The starting design is a nanobody (VHH) of 115 residues, modelled against a peptidase from Sphingomonas. Every structure and every change in binding described here is a computer prediction, with no experiment behind it.

Target sequence: MAIRISRYVLNGIKSLSADAAPREACGLLFGEGATIADFSVTQNVAANPHRHFEIDPAALFAALRAERRGGPRIQGYWHSHPSGDAQPSITDGAMAAPDGKLWAIVAAGEVLCWRAGGEGLHGRFMPVAFVEADEPSV

Starting design: EVQLVESGGGLVQAGESLRLSCAASGSISRFLIVGWYRQPPGKQREGVAAITGKGSLIYAESVKGRFAISKANAKNTVYLQMNSLRPEDTAVYYCKVQLNLDLYWGQGTQVTVSS

Here is the predicted structure of the unmutated complex.
């Protein structure tokens, strides 16, 4: 089943990725069902943000609290690879929970998506196709 | 805490223009991203336009070429110039900012476009 990602989200995470280069940018993806309609940017708190990302735990906890109170639903995460390789790294695989969340990786002006689970690249990531949308369908 | 107050909404006819303003209680030069969202009647809130902290502009495809987002840091104000308005642009328009970890929303301003 294809994921639908609004062009607003794609353009936003690409712009934030370019702004942060050569550091990795990161943040959250929000939506309903198979649709990604919004994003946030979070501070990358990794010790070496040129090579790695770590979402600020305070931002993640705040987003989880908002979701539990009926706010935006977290569908996944995004981060950038200034190197130009849109595949998840070994470090990404070690950090990712096999929780079914979407991982969008921005590299070289492209976005590729992966679903975190128990198989695939680094034993964690299966590629996921997506389609661009002007607005969330439905 | 940042307070946001939108203004400039109203009732207009299709093809006319409106300019929305969002006044912030704090310095907007420190925001990671500032933008406008809208909620059409009976629909979910959707992103319209945003400015990143480095000044890059982001637009929804449905408003490209008709709407322009800008900001005046000295006035702590974000603007949305809305030209060639259509009945489909009818919605409550919200200003949203991200400052570090926190997201702040305004109360919204109604824009109604009649044919």
């Amino acid at each position: 089943m294809a994921i639908r990602i609004s062009r607003y989200v794609l353009n936003g995470i690409k712009s934030l990725s370019a702004d942060a280069a050569p550091r990795e940018a990161c943040g959250l993806l929000f939506g309903e069902g198979a649709t990604i309609a919004d994003f946030s940017v979070t501070q990358n708190v990794a010790a070496n943000p040129h090579r790695h990302f770590e979402i600020d735990p305070a931002a993640l906890f705040a987003a989880l609290r908002a979701e539990r109170r009926g706010g935006p639903r977290i569908q996944g995460y995004w981060h950038s690879h200034p190197s130009g390789d849109a595949q998840p790294s070994i470090t990404d695989g070690a950090m990712a929970a096999p929780d079914g969340k979407l991982w969008a990786i921005v590299a070289a002006g492209e976005v590729l998506c992966w679903r975190a689970g128990g198989e695939g690249l680094h034993g964690r990531f299966m590629p996921v196709a997506f389609v661009e949308a002007d607005e969330p369908s439905v | 805490e940042v307070q946001l107050v939108e203004s400039g909404g109203g009732l207009v006819q299709a093809g006319e223009s409106l300019r929305l303003s969002c006044a912030a209680s704090g310095s907007i030069s420190r925001f990671l991203i500032v933008g406008w969202y809208r909620q059409p009647p009976g629909k979910q809130r959707e992103g319209v336009a945003a400015i990143t902290g480095k000044g890059s502009l982001i637009y929804a495809e449905s408003v490209k070429g008709r709407f322009a987002i800008s900001k005046a840091n000295a006035k702590n104000t974000v603007y949305l110039q809305m030209n060639s308005l259509r009945p489909e642009d009818t919605a409550v328009y919200y200003c949203k900012v991200q400052l570090n970890l926190d997201l702040y929303w305004g109360q919204g301003t109604q824009v109604t476009v009649s044919s």

Residues are numbered sequentially along each chain, without an antibody numbering scheme. The binder's CDR2 lies along a target helix, where I58 packs and T52, K54 and S56 hydrogen-bond to the target's D19. Beside that helix runs a target strand, whose F39 and V41 meet I33 and L32 of CDR1. Q98 of CDR3 bonds to the backbone of the same strand, while the binder's Y37 and K96 engage its D38. Farther along CDR3, L101 rests on the target's D56, A58 and A59. Each mutant is made from the running best and compared with it.

What does T52->V do in CDR2? Predicted binding is essentially unchanged, and the starting design stays. Threonine packs on the target's L16 and bonds to D19, whereas valine, with no hydroxyl, only grazes the area. The binder's S56 also loses its bond to D19. New contacts, including a hydrogen bond from the binder's Y37 to the target's Y8, may compensate.

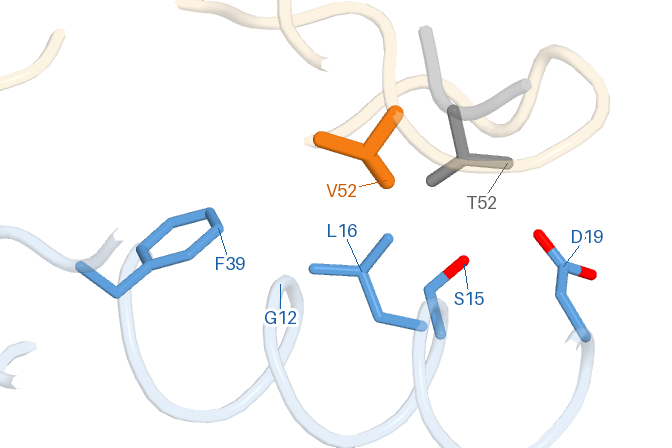
T52->V near target G12, S15, L16, D19 and F39, with the old side chain gray, the new one orange and target residues blue. Only one of the repeated predictions is pictured each time, with dashes for its possible hydrogen bonds; the discussion ignores those that don't recur across predictions.

How does I58->R fare, farther along CDR2? It is predicted to impair binding and is dropped. Isoleucine lies against Y8, N11, G12 and S15 of the target helix. The mutant cannot be placed reliably, so its contacts are unknown, but a long, charged side chain plausibly fits this shallow surface poorly.

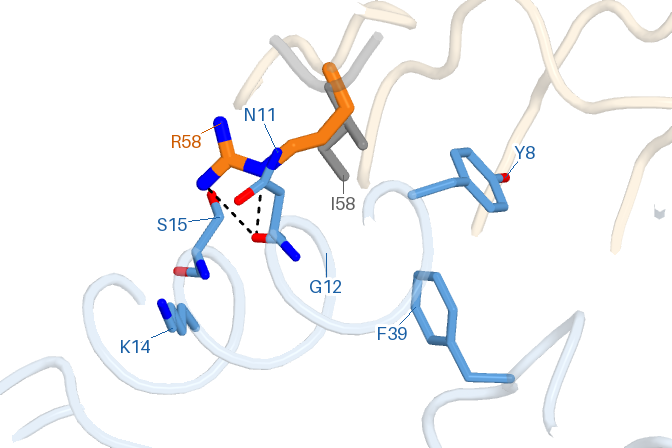
I58->R beside target Y8, N11, G12, K14, S15 and F39.

What comes of L32->V + S56->A, in CDR1 and CDR2? The result is a predicted loss, and neither is kept. The pair shortens the side chain that packs on the target's V41 and removes a hydroxyl that bonds to its D19. Either could be responsible, and the modelled complex is too uncertain to say more.

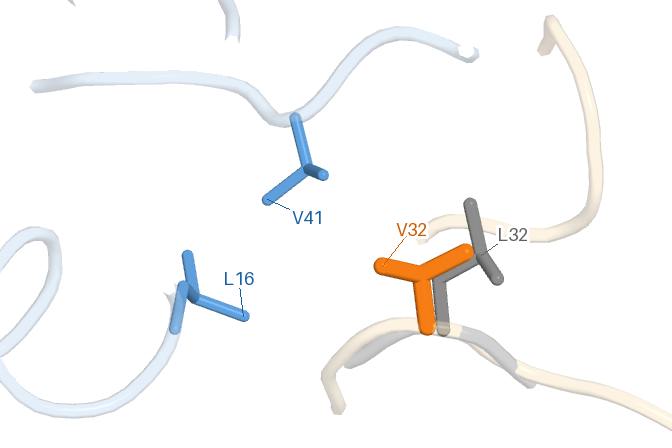
L32->V with target L16 and V41.

And L101->V, in CDR3? This substitution is predicted to improve binding, making it the running best. Leucine touches the target's D56, A58 and A59; valine keeps A58 and A59 and trades D56 for A62. A compact, branched hydrophobic side chain may sit more comfortably on this alanine-rich helix.

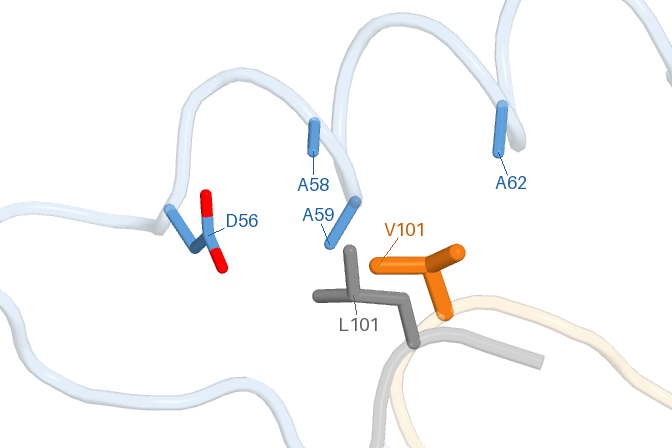
L101->V among target D56, A58, A59 and A62.

What happens with A50->V + V101->R? A large loss is predicted, and both are discarded. A50 of CDR2 only brushes the target's Y8, while the binder's V101 covers the alanine patch. Extra bulk at the first site or charge at the second could be disruptive, but no dependable pose emerges and the effects cannot be separated.

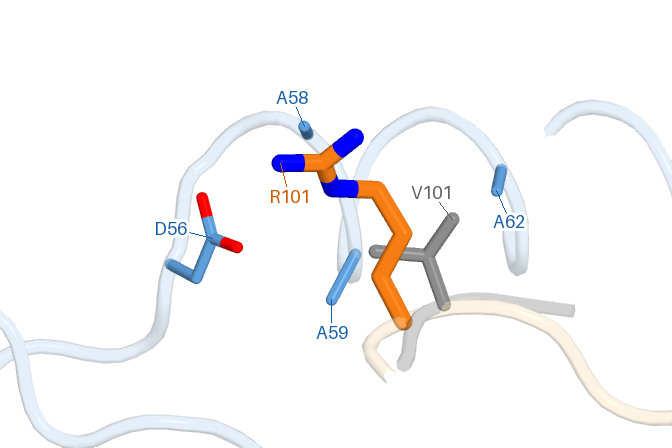
V101->R near target D56, A58, A59 and A62.

Does T52->S make a difference? Predicted binding hardly moves, so threonine stays. Serine keeps the bond to the target's D19 but, lacking the methyl group, gives up packing on L16. The backbone of the binder's Y59 gains a bond to the target's N11. With valine also tolerated, neither the hydroxyl nor the methyl seems indispensable alone.

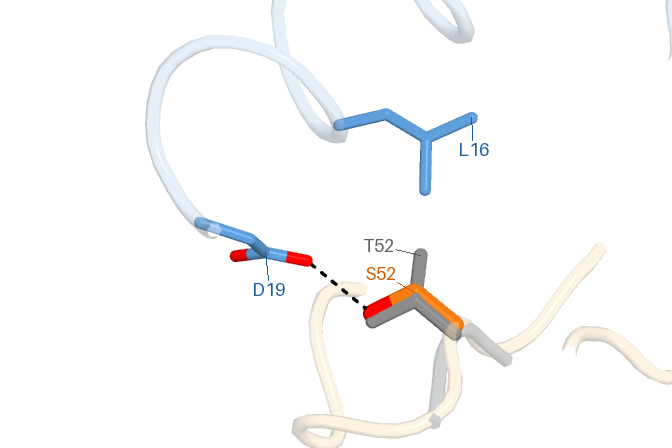
T52->S with target L16 and D19.

What is the effect of Q98->H in CDR3? It brings a predicted loss and is not retained. Histidine still bonds to the backbone of the target's V41, but its packing shifts from V41 to S40. The binder's I33 gains contact with V41, while its Y37 and V101 lose the target's Y8 and A62, respectively. The rigid ring may satisfy the backbone at the expense of the surrounding fit.

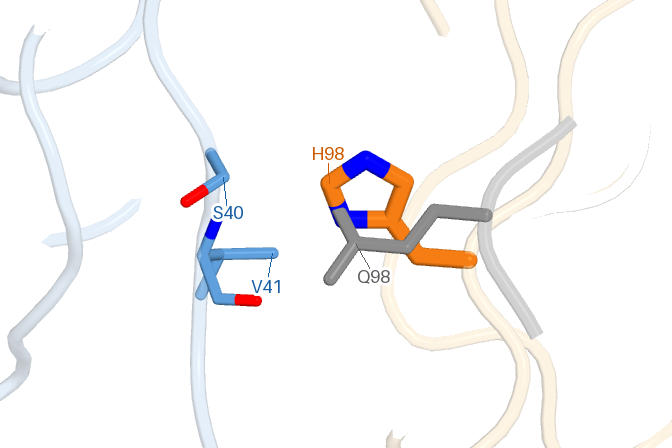
Q98->H beside target S40 and V41.

What about L103->I, late in CDR3? The mutant shows a predicted gain and becomes the running best. Neither side chain makes lasting contact with the target, and the only interface change is that the binder's V101 slips off the target's A62. The contacts do not explain the gain; an effect on loop shape is one possibility.

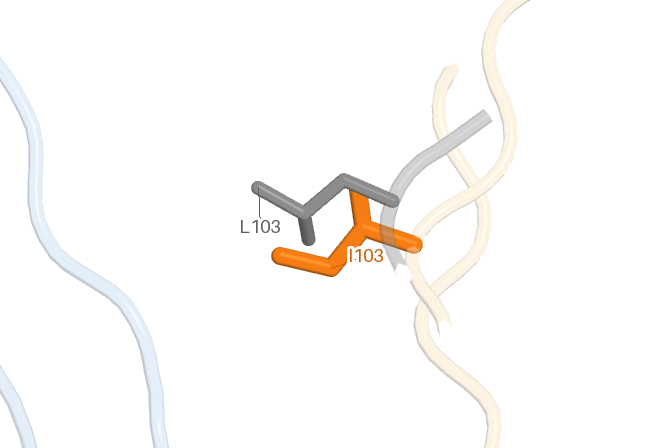
L103->I, with no target residue close enough to draw.

How does A50->L turn out? Binding is predicted to be impaired, so alanine remains. Leucine packs on the target's Y8 and F39, which alanine scarcely reaches, and the binder's Y37 gains a bond to Y8. However, the binder's I58 loses the target's G12. The added bulk may nudge CDR2 off the helix, a reminder that more contact need not mean a better fit.

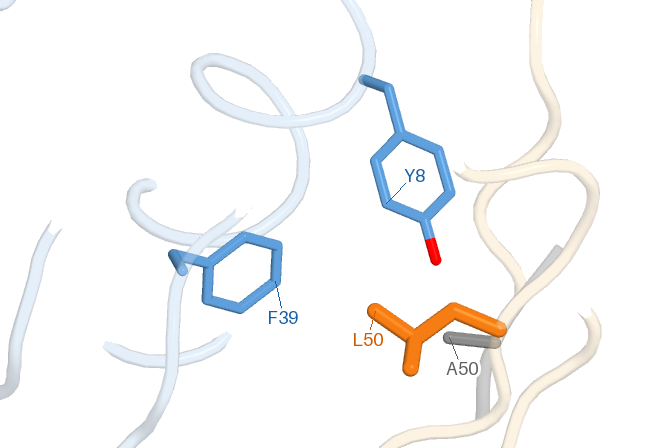
A50->L against target Y8 and F39.

Where does V101->I lead? There is no appreciable change in predicted binding, and valine is retained. Both side chains pack on the target's A58 and A59. Both also branch close to the backbone, unlike leucine, which may be the feature this position prefers.

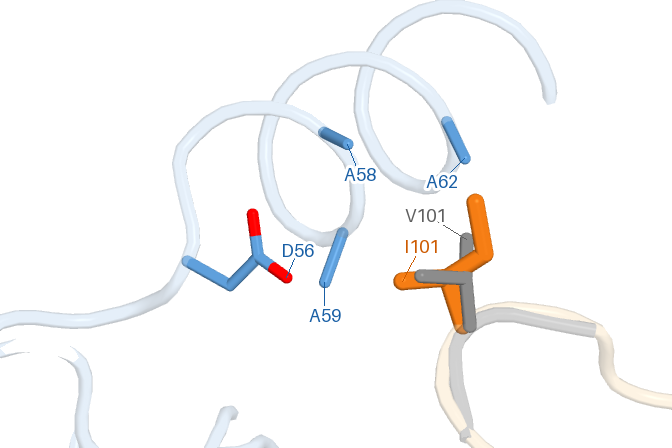
V101->I near target D56, A58, A59 and A62.

What does I33->W do in CDR1? It is predicted to impair binding severely and is set aside. Isoleucine packs on the target's F39, whereas the tryptophan mutant has no trustworthy placement on the target. The large indole ring probably needs more room than this site offers.

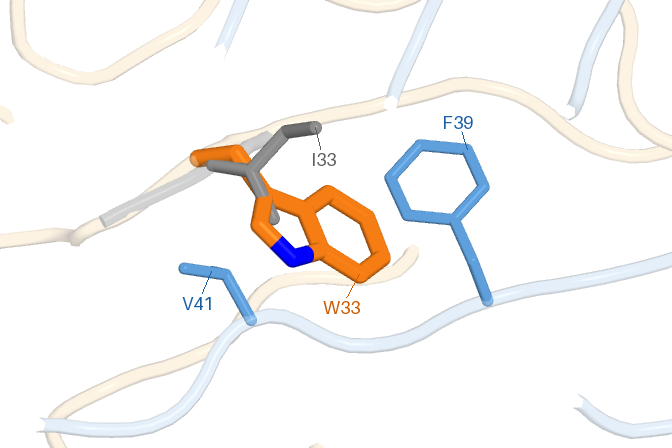
I33->W, laid onto the earlier design's pose, with target F39 and V41.

What follows from V34->I + Q98->N, in CDR1 and CDR3? A large predicted gain follows, and both enter the running best. Position 34 stays clear of the target with either residue. Asparagine keeps glutamine's bond to the backbone of the target's V41 but sheds its packing there. Elsewhere, the binder's L32 reaches the target's T42, its A49 backbone bonds to Y8, and its N100 bonds to the Q43 backbone. A shorter amide might draw the surfaces together, or I34 might adjust the binder from within; neither can be credited alone.

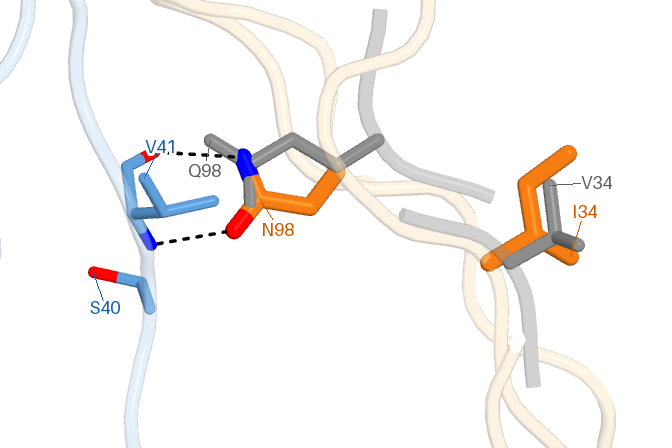
V34->I + Q98->N, with target S40 and V41.

What if the next substitution is N98->G? The prediction is a loss, and asparagine stays. Glycine has no side chain to bond to the backbone of the target's V41. The binder's L32 also leaves T42, its A49 loses the bond to Y8, and its K96 loses the salt bridge with D38. Meanwhile, the binder's E61 approaches the target's like-charged D134. N98 appears to help position the wider interface.

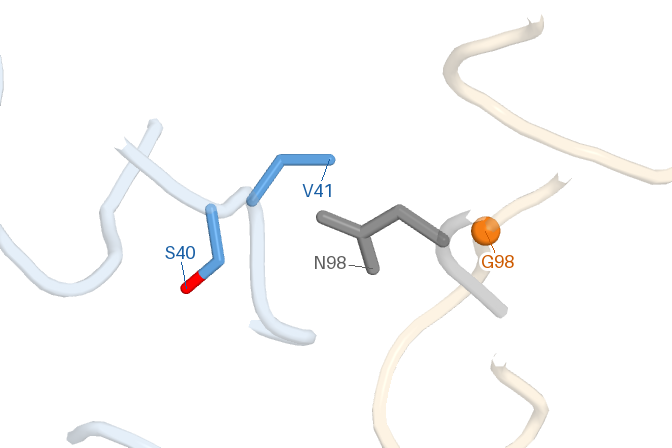
N98->G beside target S40 and V41.

How does L32->K + I58->V compare? This pair is predicted to impair binding greatly and is not carried forward. Lysine still touches the target's V41 but misses T42, and valine keeps Y8, N11 and G12 but misses S15. Despite some new contacts nearby, the binder's I33 comes off V41 and its A49 bond to Y8 disappears. Thinner hydrophobic cover at either site could contribute.

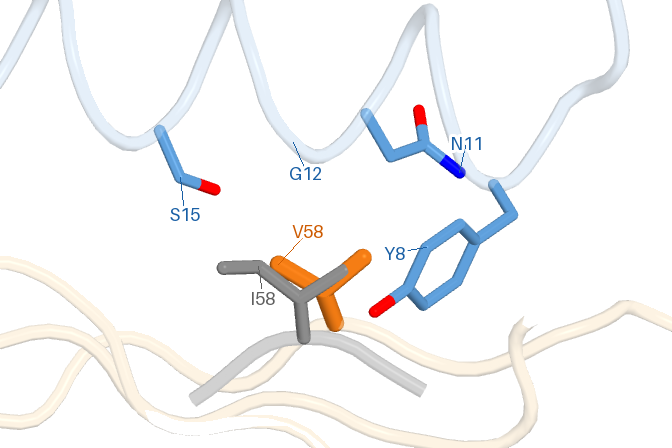
I58->V along target Y8, N11, G12 and S15.

And what of N98->S? It gives a predicted loss, leaving the running best as it is. Serine can form hydrogen bonds but makes no stable target contact here, probably because it is too short to reach the V41 backbone. As with glycine, the binder loses its L32 contact with T42, its A49 bond to Y8 and its K96 salt bridge with D38.

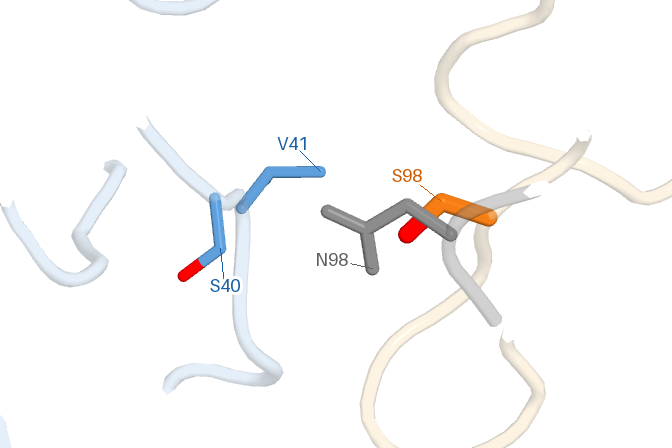
N98->S beside target S40 and V41.

What results from L32->K + V101->L? The predicted loss is large, and neither substitution stays. Lysine again misses the target's T42, while leucine packs on A58 and A59 as valine does. The binder's I33, A49 and T52 lose their contacts with the target's V41, Y8 and L16, respectively. Lysine at 32 is suspect, being common to two large predicted losses, but leucine at 101 already trailed valine and may share the blame.

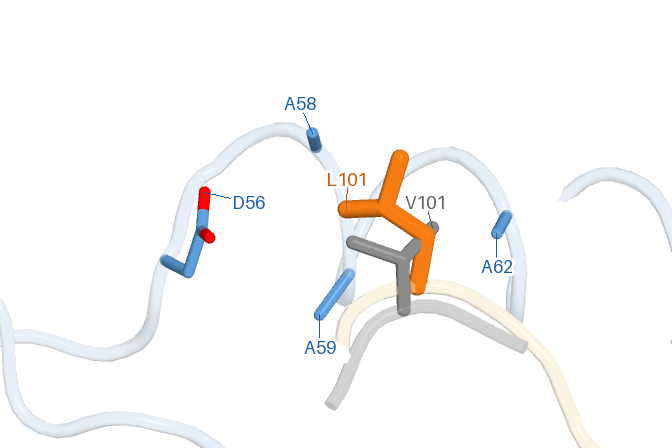
V101->L near target D56, A58, A59 and A62.

How does the binder respond to L32->F + T52->N? Binding is predicted to be strongly impaired, and the pair is dropped. Phenylalanine extends the packing on the target's V41 and T42 to Q43. Asparagine keeps L16 and D19 and adds a bond to S15. The binder's A49 loses its bond to the target's Y8, but the contacts otherwise look richer and do not account for so large a loss.

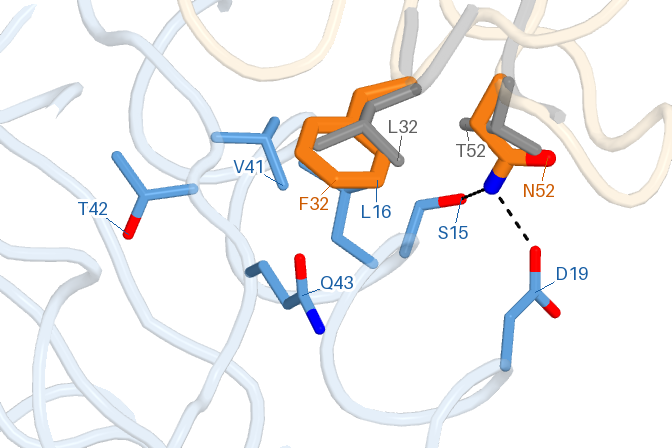
L32->F + T52->N with target S15, L16, D19, V41, T42 and Q43.

What does N100->T change in CDR3? Predicted binding stays about level, so asparagine is kept. Threonine still packs on the target's Q43 but gives up the hydrogen bonds to the Q43 backbone and to D56, and the binder's V101 loses the target's A59. Those bonds may be worth little, as is common where water can replace them.

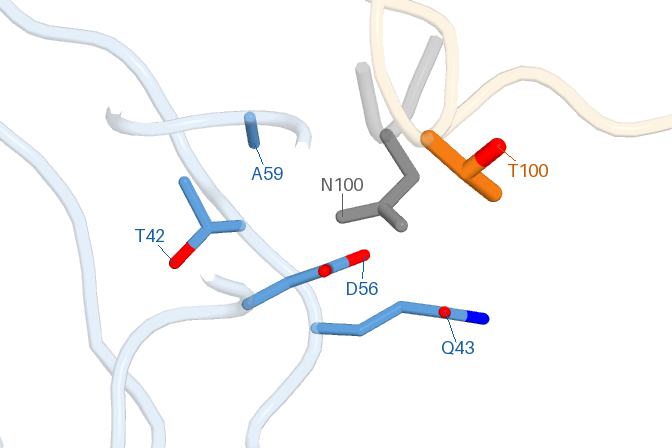
N100->T near target T42, Q43, D56 and A59.

The best design overall carries V34->I + Q98->N + L101->V + L103->I. It has a confidently modelled interface and a large predicted gain in binding over the start.

Final design: EVQLVESGGGLVQAGESLRLSCAASGSISRFLIIGWYRQPPGKQREGVAAITGKGSLIYAESVKGRFAISKANAKNTVYLQMNSLRPEDTAVYYCKVNLNVDIYWGQGTQVTVSS

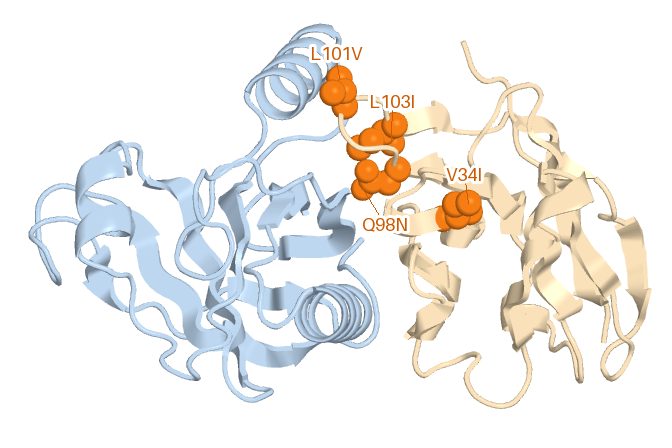
The final complex, with the target pale blue, the binder pale orange and side chains that differ from the start as orange spheres.

The predictions favor a binder that covers the target's strand and neighboring helices with medium-sized aliphatic side chains: leucine at 32 on V41 and T42, isoleucine at 33 on F39 and V41, isoleucine at 58 along the helix from Y8 to S15, and valine or isoleucine at 101 on A58 and A59. They favor asparagine at 98, bonding to the target's V41 backbone, with isoleucine at 34 and 103 away from the interface. The binder's Y37 and K96 at the target's D38, and its K54 and S56 at D19, supply polar contacts, though none was tested alone. Position 52 accepts several small residues, and position 100 accepts threonine.

The predictions argue against bulk at binder positions 33 and 50, arginine at 58, and histidine, glycine or serine at 98. Lysine, valine or phenylalanine at 32 and arginine at 101 also call for caution, although each was seen only alongside another substitution.